# Shaping an antibody Fv against a stress-response A/B barrel protein

The target was a stress-response A/B barrel domain-containing protein from Microbacterium.

Target sequence: MVLFRVRDDVGAASIAAAVTTLHDLGRHVGVVSWAVERSLDERKGVIIAQDGTFADAEAFREWRSSDAHREAADQMARISDWWVADWEQPAT

Starting Fv, numbered sequentially along each chain: VH: EVQLVQSGGGLVQPGRSLRLSCTASGFILSYYLISWVRQAPGKGLEWVGFIVPKILGGTTEYAASVKGRFTISRDDSKSIAYLQMNSLKTEDTAVYYCTRFGNKDEYWGQGTLVTVSS VL: DVVMTQSPLSLPVTPGEPASISCRSSQSLLSSRGSEFVDWYLQKPGQSPQLLIYLLNSRASGVPDRFSGSGSGTDFTLKISRVEAEDVGVYYCMQESPDSDITFGPGTKVDIK

Co-folded model of the target and the binder:
């Protein structure tokens, strides 16, 4: 899970482009579920939440090392700060 | 393949109304900002307005020259964006483009001519 | 609103030579990260506009690396390192800022000499 805090000097079109970039990043073959949502709580500014689950740790590593991930991270770094929380789910 | 196919233009008299349509295929319209840009014959590009993605509230913004006269809307279930143009003036004569705004991957419709003349 | 100007308005070029187009804003577009929200578009004859450069200096999909964007504050430049015949058309700069309508420059017509 990643929380992106969009900086106050970013316009609505650039925020929308960021949402599109994050949405497209979830189209990787190893992704099981993917959500990109605007936080309802705005006390700390505009926050975009991205939450994804992957089939296994290998799928996650492939996704995270991809050129698509690098390009998305570079775009998001221009308009936001973020915090990452990643964890493994128990196998069934 | 991503496509934006436009329709609805034509010749109208000042003070009349037109509605332009922008039909999307190859992507889910609700995730994208749709922008309208116009170009008067032989002139440069002018931003008209946009509608933000549904997850960002689906709100609209308009250029000062059209605010109060033009309305942007979308029907995500039909994958169509609309530009409703009321109280048309001769100054509104232009080719109107819809765009799927984006950073790396931005797409433009083919354009629709609107002529406002007595 | 932010007014964008371009220089030159007409630019005759020879294939294989470099070309440079300037864009200037009426007020500073400086962002907190040094990435101004400036885009560049090309409209080839008879076509819809196409995005070349976004976020000041990032190339859109399929845009050759002979195109580059740069600038800061109020002064922005599009460079073509080696012009090709397919590069003819009208080049527009565009800005987005939270305090202004989106605005385009007047265009620079690039043509073969």
């Amino acid at each position: 899970m990643v929380l992106f805090r969009v900086r106050d000097d970013v316009g609505a079109a650039s925020i929308a482009a960021a949402v599109t970039t994050l949405h497209d990043l979830g189209r990787h073959v190893g992704v099981v579920s993917w959500a990109v949502e605007r936080s309802l709580d705005e006390r700390k500014g505009v926050i975009i939440a991205q939450d994804g689950t992957f089939a296994d740790a290998e799928a996650f590593r492939e996704w995270r090392s991809s050129d698509a991930h690098r390009e998305a991270a570079d775009q998001m770094a221009r308009i936001s700060d973020w915090w990452v929380a990643d964890w493994e789910q128990p196998a069934t | 393949e991503v496509q934006l196919v436009q329709s609805g233009g034509g010749l109208v008299q000042p003070g009349r109304s037109l509605r332009l349509s922008c039909t999307a295929s190859g992507f889910i319209l609700s995730y994208y900002l749709i922008s309208w840009v116009r170009q008067a014959p032989g002139k440069g590009l002018e931003w008209v307005g946009f509608i933000v993605p549904k997850i960002l509230g689906g709100t609209t913004e308009y250029a000062a020259s059209v605010k109060g006269r033009f309305t942007i809307s979308r029907d995500d279930s039909k994958s169509i964006a609309y530009l409703q143009m009321n109280s048309l003036k001769t100054e509104d004569t232009a080719v109107y483009y819809c765009t799927r705004f984006g950073n790396k991957d931005e797409y433009w419709g083919q354009g629709t001519l609107v002529t406002v003349s007595s | 609103d932010v007014v964008m100007t371009q220089s030159p308005l007409s630019l005759p070029v020879t294939p294989g030579e470099p070309a440079s187009i300037s864009c200037r804003s009426s007020q500073s577009l400086l962002s907190s990260r040094g990435s101004e929200f400036v885009d560049w578009y090309l409209q080839k004859p008879g076509q819809s506009p196409q995005l070349l450069i976004y976020l000041l200096n990032s190339r859109a999909s399929g845009v050759p690396d002979r195109f580059s964007g740069s600038g800061s504050g109020t002064d922005f430049t599009l460079k073509i390192s080696r012009v090709e015949a397919e590069d003819v058309g009208v080049y527009y700069c565009m800005q987005e800022s939270p305090d202004s309508d989106i605005t385009f420059g007047p265009g620079t017509k690039v043509d073969i000499k």

Every structure and binding effect described here was predicted by computation, not measured.

## Heavy-chain Ile55→Thr + Lys104→Arg, light-chain Tyr54→Ile

We began with heavy-chain Ile55 resting on target Val19 and Val36, heavy-chain Lys104 paired with target Glu71, and light-chain Tyr54 hydrogen-bonded to target Gln75. With these substitutions applied, predicted binding was greatly reduced. No reliable pose emerged, so the cause was unclear, and the starting design remained the template, our best so far.

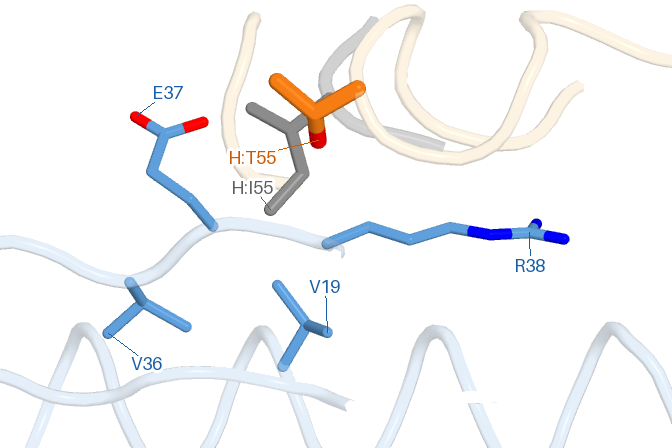
Heavy-chain Ile55→Thr near target Val19 and Val36, with the old side chain gray, the new one orange and target residues blue. Throughout, dashed lines are the polar contacts of just the one model drawn; a bond that most other predictions lack is treated as absent in the text.

## Heavy-chain Phe50→Ile, light-chain Ser32→Arg + Phe37→Leu

Heavy-chain Phe50 touched target Ala12 and Ala13. Light-chain Ser32 hydrogen-bonded to target Asp9, while Phe37 covered target Val10, Ser14 and Ile79. This variant's predicted affinity came out far behind the template's. Again the complex could not be placed with confidence; removing both aromatic rings may have cost too much packing.

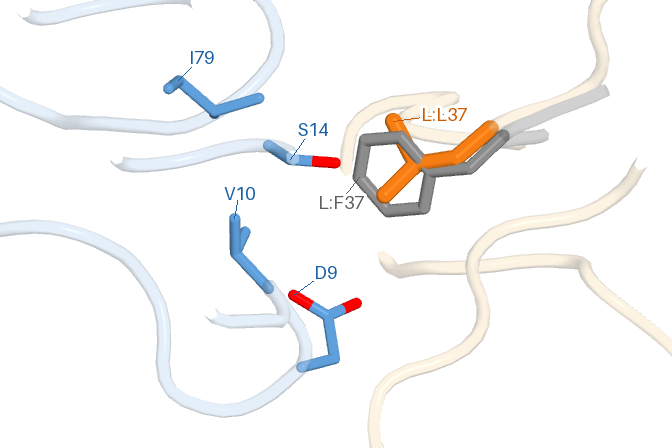
Light-chain Phe37→Leu near target Val10, Ser14 and Ile79.

## Heavy-chain Ile55→Val + Asn103→Phe, light-chain Arg33→Asn

Heavy-chain Ile55 lay against target Val19 and Val36, and heavy-chain Asn103 hydrogen-bonded to target Gln75. Light-chain Arg33 paired with target Asp81 but sat near target Arg7. Think of this set as a predicted upgrade; it became the template.

Phe103 spread across target Ser14, Ala17, Ala18, Gln75 and Ile79, Val55 kept its Val19 contact, and Asn33 touched Arg7 without a competing charge. Both burying a largely nonpolar surface and relieving repulsion plausibly helped.

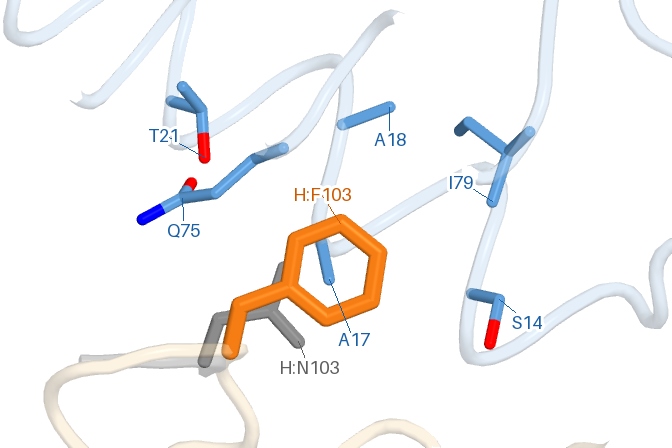
Heavy-chain Asn103→Phe near target Ala17, Ala18, Gln75 and Ile79.

## Heavy-chain Tyr31→Asp, light-chain Ser32→Asp + Leu55→Lys

Heavy-chain Tyr31 leaned on target His23, light-chain Ser32 made a backbone hydrogen bond to target Asp9, and light-chain Leu55 contacted target Arg78. In the model, binding worsened. Asp31 lost His23, Asp32 let go of Asp9, and Lys55 stayed against Arg78. Both light-chain substitutions put like charges together, a possible reason.

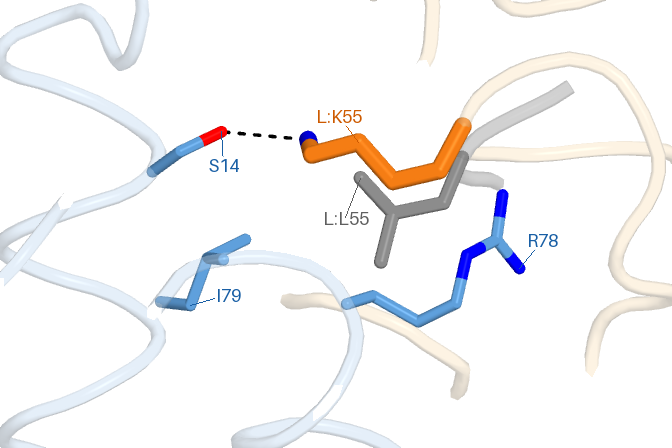
Light-chain Leu55→Lys near target Arg78 and Ile79.

## Heavy-chain Phe103→Asn, light-chain Glu96→Tyr

Heavy-chain Phe103 covered the patch around target Ala17, and light-chain Glu96 hydrogen-bonded to the backbone of target Ala12, Ala13 and Ser14. With this pair applied, predicted binding was reduced. Asn103 reached only Gln75, and Tyr96 merely grazed Ala13 and Ser14. Lost packing, lost hydrogen bonds or both could have been responsible.

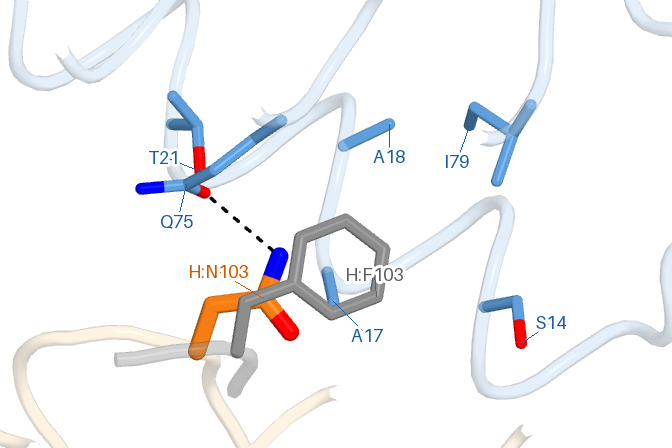
Heavy-chain Phe103→Asn near target Ala17, Ala18 and Gln75.

## Heavy-chain Leu56→Tyr + Phe101→Leu

Leu56 nestled among target Ile15, Ala16, Val19 and Arg38, and Phe101 lay over target Ala13 and Ala17. Computed affinity fell far behind the template's. Tyr56 found no lasting contact, Leu101 only brushed Ala13, and heavy-chain Pro53 and Val55 disengaged too. Tyrosine was perhaps too bulky for its niche, and leucine too small to replace the ring.

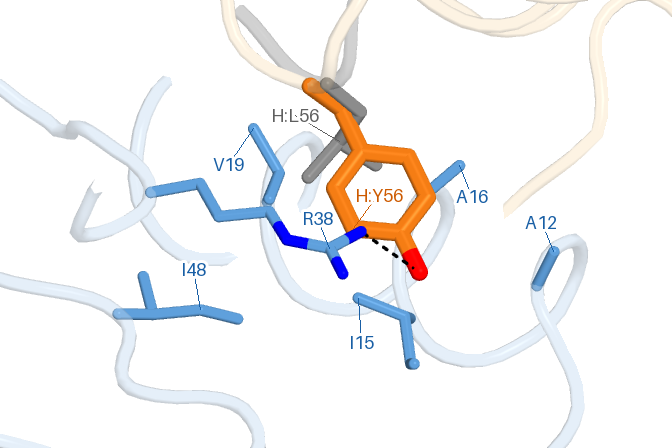
Heavy-chain Leu56→Tyr near target Ile15, Ala16, Val19 and Arg38.

## Heavy-chain Tyr31→His + Phe50→Leu, light-chain Glu96→Trp

Heavy-chain Tyr31 touched target Thr20 and His23, heavy-chain Phe50 touched target Ala12, and light-chain Glu96 bonded to target Ala12 through Ser14. Think of this set as neutral for predicted binding; the template stayed.

His31 held His23, while Leu50 scarcely met the target. Trp96 gave up the hydrogen bonds and lay across target Ala13, Ser14 and Ala17, displacing heavy-chain Phe101, it seemed. New packing may have offset the losses.

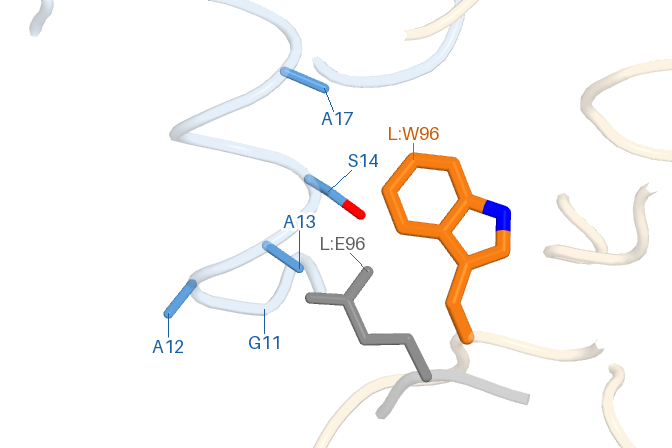
Light-chain Glu96→Trp near target Ala13, Ser14 and Ala17.

## Heavy-chain Tyr31→Glu + Gly58→Tyr

Tyr31 touched target His23 and bonded through its backbone to target Thr20; Gly58 had no stable contact. Modelled binding improved, and both substitutions entered the template.

Glu31 kept those contacts and added a salt bridge to target Arg27, despite sitting near target Asp24. That bridge may have helped, though it was not tested alone. Tyr58 stayed clear of the target, so contacts could not explain any contribution from it.

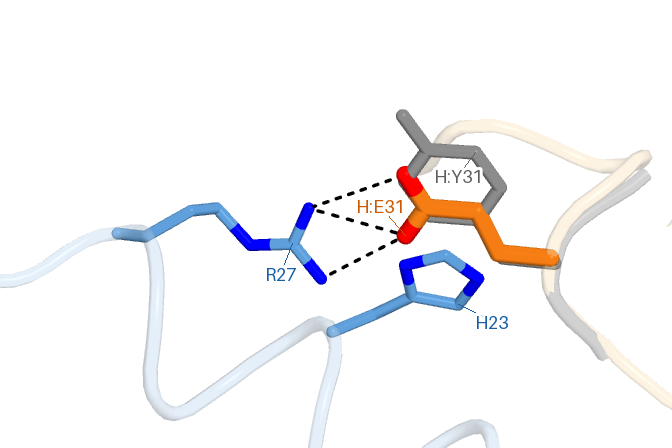
Heavy-chain Tyr31→Glu near target His23 and Arg27.

## Heavy-chain Phe50→Thr + Pro53→Leu + Leu56→Phe

These CDR-H2 residues lined a target helix: Phe50 at Ala12 and Ala13, Pro53 at Ala16, and Leu56 around Ile15 and Val19. With the three replaced, predicted binding dropped sharply. No trustworthy pose remained, though a second setback with a ring at heavy-chain 56 suggested limited room there.

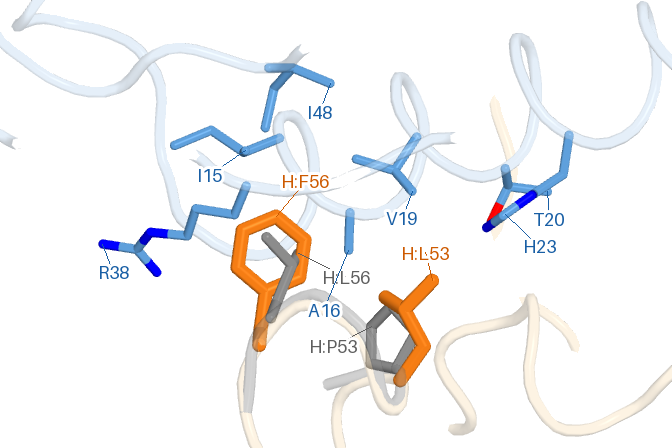
Heavy-chain Leu56→Phe + Pro53→Leu near target Ile15, Ala16 and Val19.

## Heavy-chain Pro53→Thr, light-chain Phe37→Tyr + Asn57→Tyr

Heavy-chain Pro53 touched target Ala16. Light-chain Phe37 covered target Val10, Ser14 and Ile79, and light-chain Asn57 bonded to target Arg78. Predicted affinity came out about even, leaving the template unchanged. Tyr37 added a hydrogen bond to target Asp9 but lost Ser14, Tyr57 both bonded to and leaned on Arg78, and Thr53 made only glancing contact. Gains and losses probably cancelled.

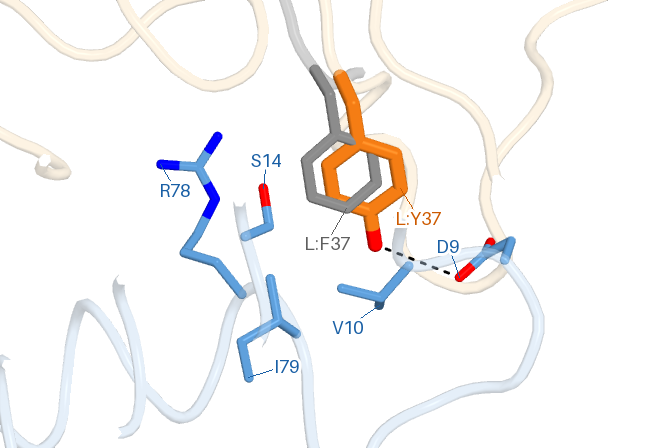
Light-chain Phe37→Tyr near target Asp9, Val10 and Ile79.

## Heavy-chain Glu31→Thr + Lys104→Gln, light-chain Ser31→Lys

Heavy-chain Glu31 and Lys104 formed salt bridges with target Arg27 and Glu71, respectively, while light-chain Ser31 skimmed target Asp9. Think of this variant as a predicted tie, not carried forward. Both bridges vanished, but Gln104 hydrogen-bonded to target Glu71 and Gln75, and Lys31 settled against Asp9. Neither bridge appeared indispensable.

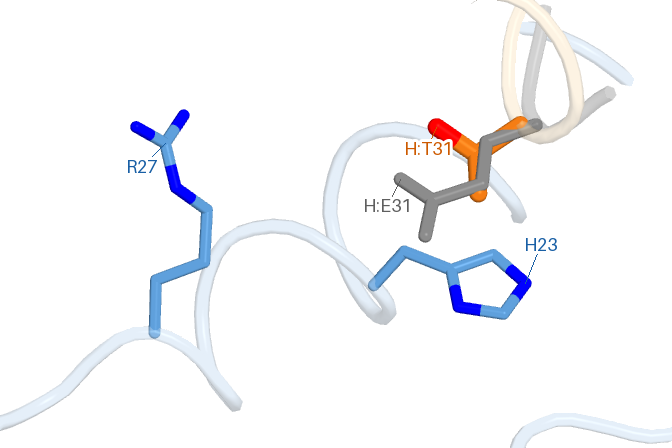
Heavy-chain Glu31→Thr near target His23 and Arg27.

## Heavy-chain Pro53→Glu, light-chain Ser31→Asn + Pro98→Ser

Heavy-chain Pro53 touched only target Ala16; light-chain Pro98 touched target Asp9, which light-chain Ser31 hardly reached. Computed binding improved, giving a new template.

Glu53 stretched along target Ala16 and Val19 and hydrogen-bonded to target Thr20. Asn31 and Ser98 both met Asp9, and light-chain Ser100 gained a bond to the target's Ala12 backbone. Glutamate's length and polar tip may have suited this mixed surface, though the credit was shared.

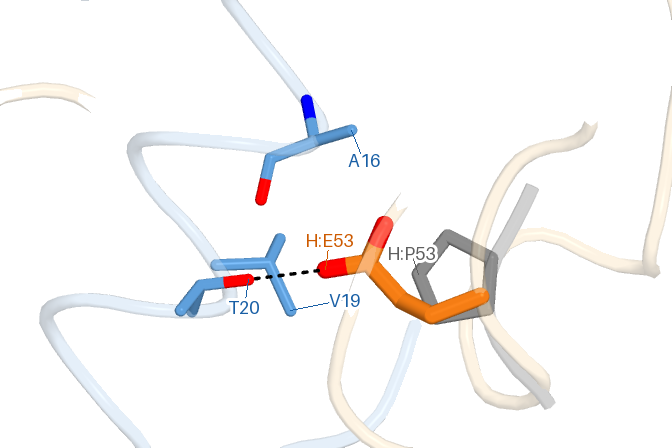
Heavy-chain Pro53→Glu near target Ala16, Val19 and Thr20.

## Heavy-chain Glu31→Asp, light-chain Tyr54→Trp + Ser58→Tyr

Heavy-chain Glu31 paired with target Arg27, while light-chain Tyr54 and Ser58 hydrogen-bonded to target Gln75 and Arg78, respectively. With these substitutions applied, predicted binding was reduced. Asp31 preserved the salt bridge, but Trp54 and Tyr58 touched their partners without hydrogen bonding, which seemed the likelier cost.

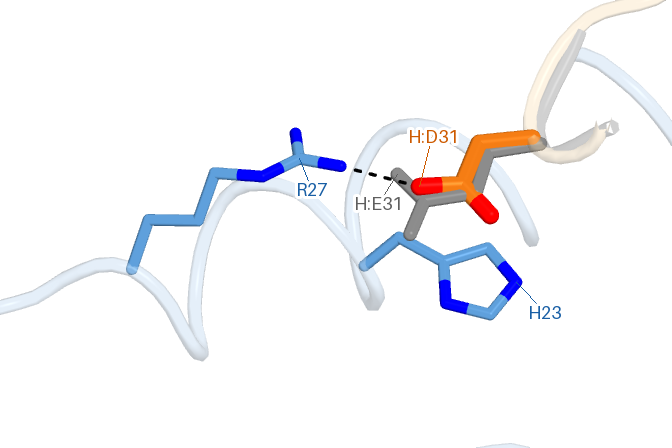
Heavy-chain Glu31→Asp near target His23 and Arg27.

## Light-chain Ser32→Leu + Asn33→Asp + Tyr54→Asn

Ser32 hydrogen-bonded to target Asp9, Asn33 to the backbone of target Arg78, and Tyr54 to target Gln75. Modelled affinity came out far behind. Asp33 gained a salt bridge to target Arg7 but dropped the Arg78 bond, Leu32 kept only its backbone bond, and Asn54 no longer reached the target. The new charge pair apparently could not repay the lost hydrogen bonds.

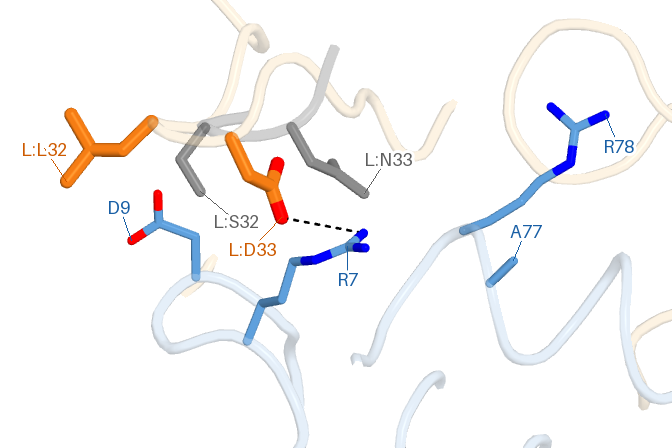
Light-chain Asn33→Asp + Ser32→Leu near target Arg7, Asp9 and Arg78.

## Heavy-chain Phe101→Tyr + Gly102→Ala + Lys104→Gly

In CDR-H3, Phe101 covered target Ala13 and Ala17, Gly102 grazed Ala17, and Lys104 paired with target Glu71. Think of this trio as a predicted upgrade, adopted as the template. Tyr101 kept the same partners, Ala102 lightly touched target Ala17 and Thr20, and Gly104 gave up the salt bridge. The contacts did not explain the gain; a better-settled loop was one possibility.

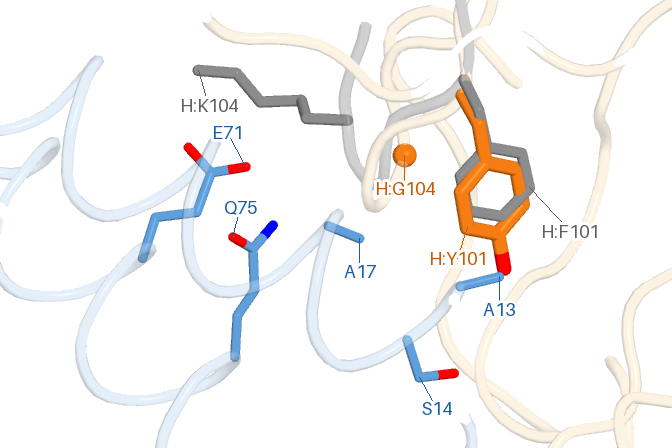
Heavy-chain Phe101→Tyr + Lys104→Gly near target Ala13, Ala17 and Glu71.

## Light-chain Asn33→Ile + Leu55→Glu

Asn33 touched target Arg7 and bonded to the backbone of target Arg78; Leu55 lay against Arg78 and bonded to it through its own backbone. Predicted binding worsened greatly. Ile33 touched both arginines without hydrogen bonding, and Glu55 swapped leucine's contacts for a salt bridge. Since lysine at light-chain 55 had also accompanied a decline, an uncharged side chain seemed the better fit.

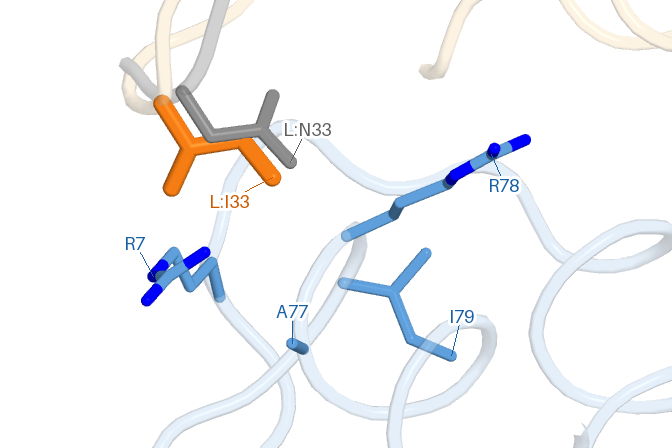
Light-chain Asn33→Ile near target Arg7 and Arg78.

## What the predictions favor

The best design overall was the template completed by heavy-chain Phe101→Tyr + Gly102→Ala + Lys104→Gly. It had a confidently modelled interface and was predicted to bind far better than the starting Fv.

Final sequence: VH: EVQLVQSGGGLVQPGRSLRLSCTASGFILSEYLISWVRQAPGKGLEWVGFIVEKVLGYTTEYAASVKGRFTISRDDSKSIAYLQMNSLKTEDTAVYYCTRYAFGDEYWGQGTLVTVSS VL: DVVMTQSPLSLPVTPGEPASISCRSSQSLLNSNGSEFVDWYLQKPGQSPQLLIYLLNSRASGVPDRFSGSGSGTDFTLKISRVEAEDVGVYYCMQESSDSDITFGPGTKVDIK

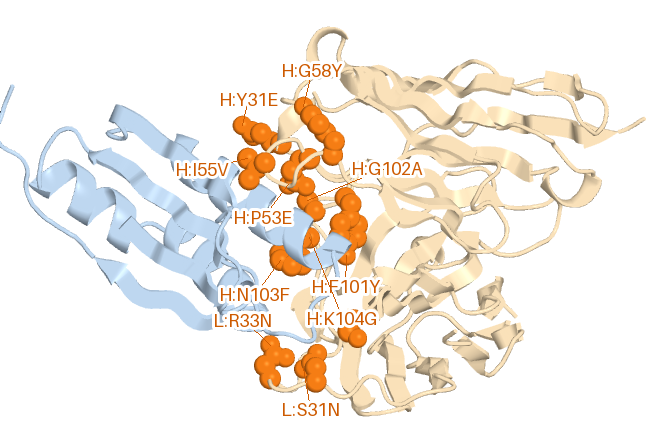
The final complex, with the target pale blue, the binder pale orange and side chains that differ from the start as orange spheres.

Because substitutions came in groups, the lessons are inferences. The predictions favored covering the target's alanine-rich helix, Ala12 to Thr20, with heavy-chain aromatics at 50, 101 and 103 and aliphatic Val55 and Leu56. Heavy-chain glutamates suited the polar spots, with 53 at target Thr20 and, less critically, 31 at target Arg27. Heavy-chain 104 needed no charge.

On the light chain, they favored an aromatic at 37 over target Val10 and Ile79, and Glu96 at the start of the helix, though tryptophan was tolerated there. Neutral hydrogen bonders served elsewhere: Ser32 at target Asp9, Tyr54 at target Gln75, and Asn33 and Ser58 at target Arg78, with Leu55 alongside.

They argued against rings at heavy-chain 56, charges at light-chain 32, 33 or 55, replacing light-chain Tyr54, and trading established hydrogen bonds for a salt bridge.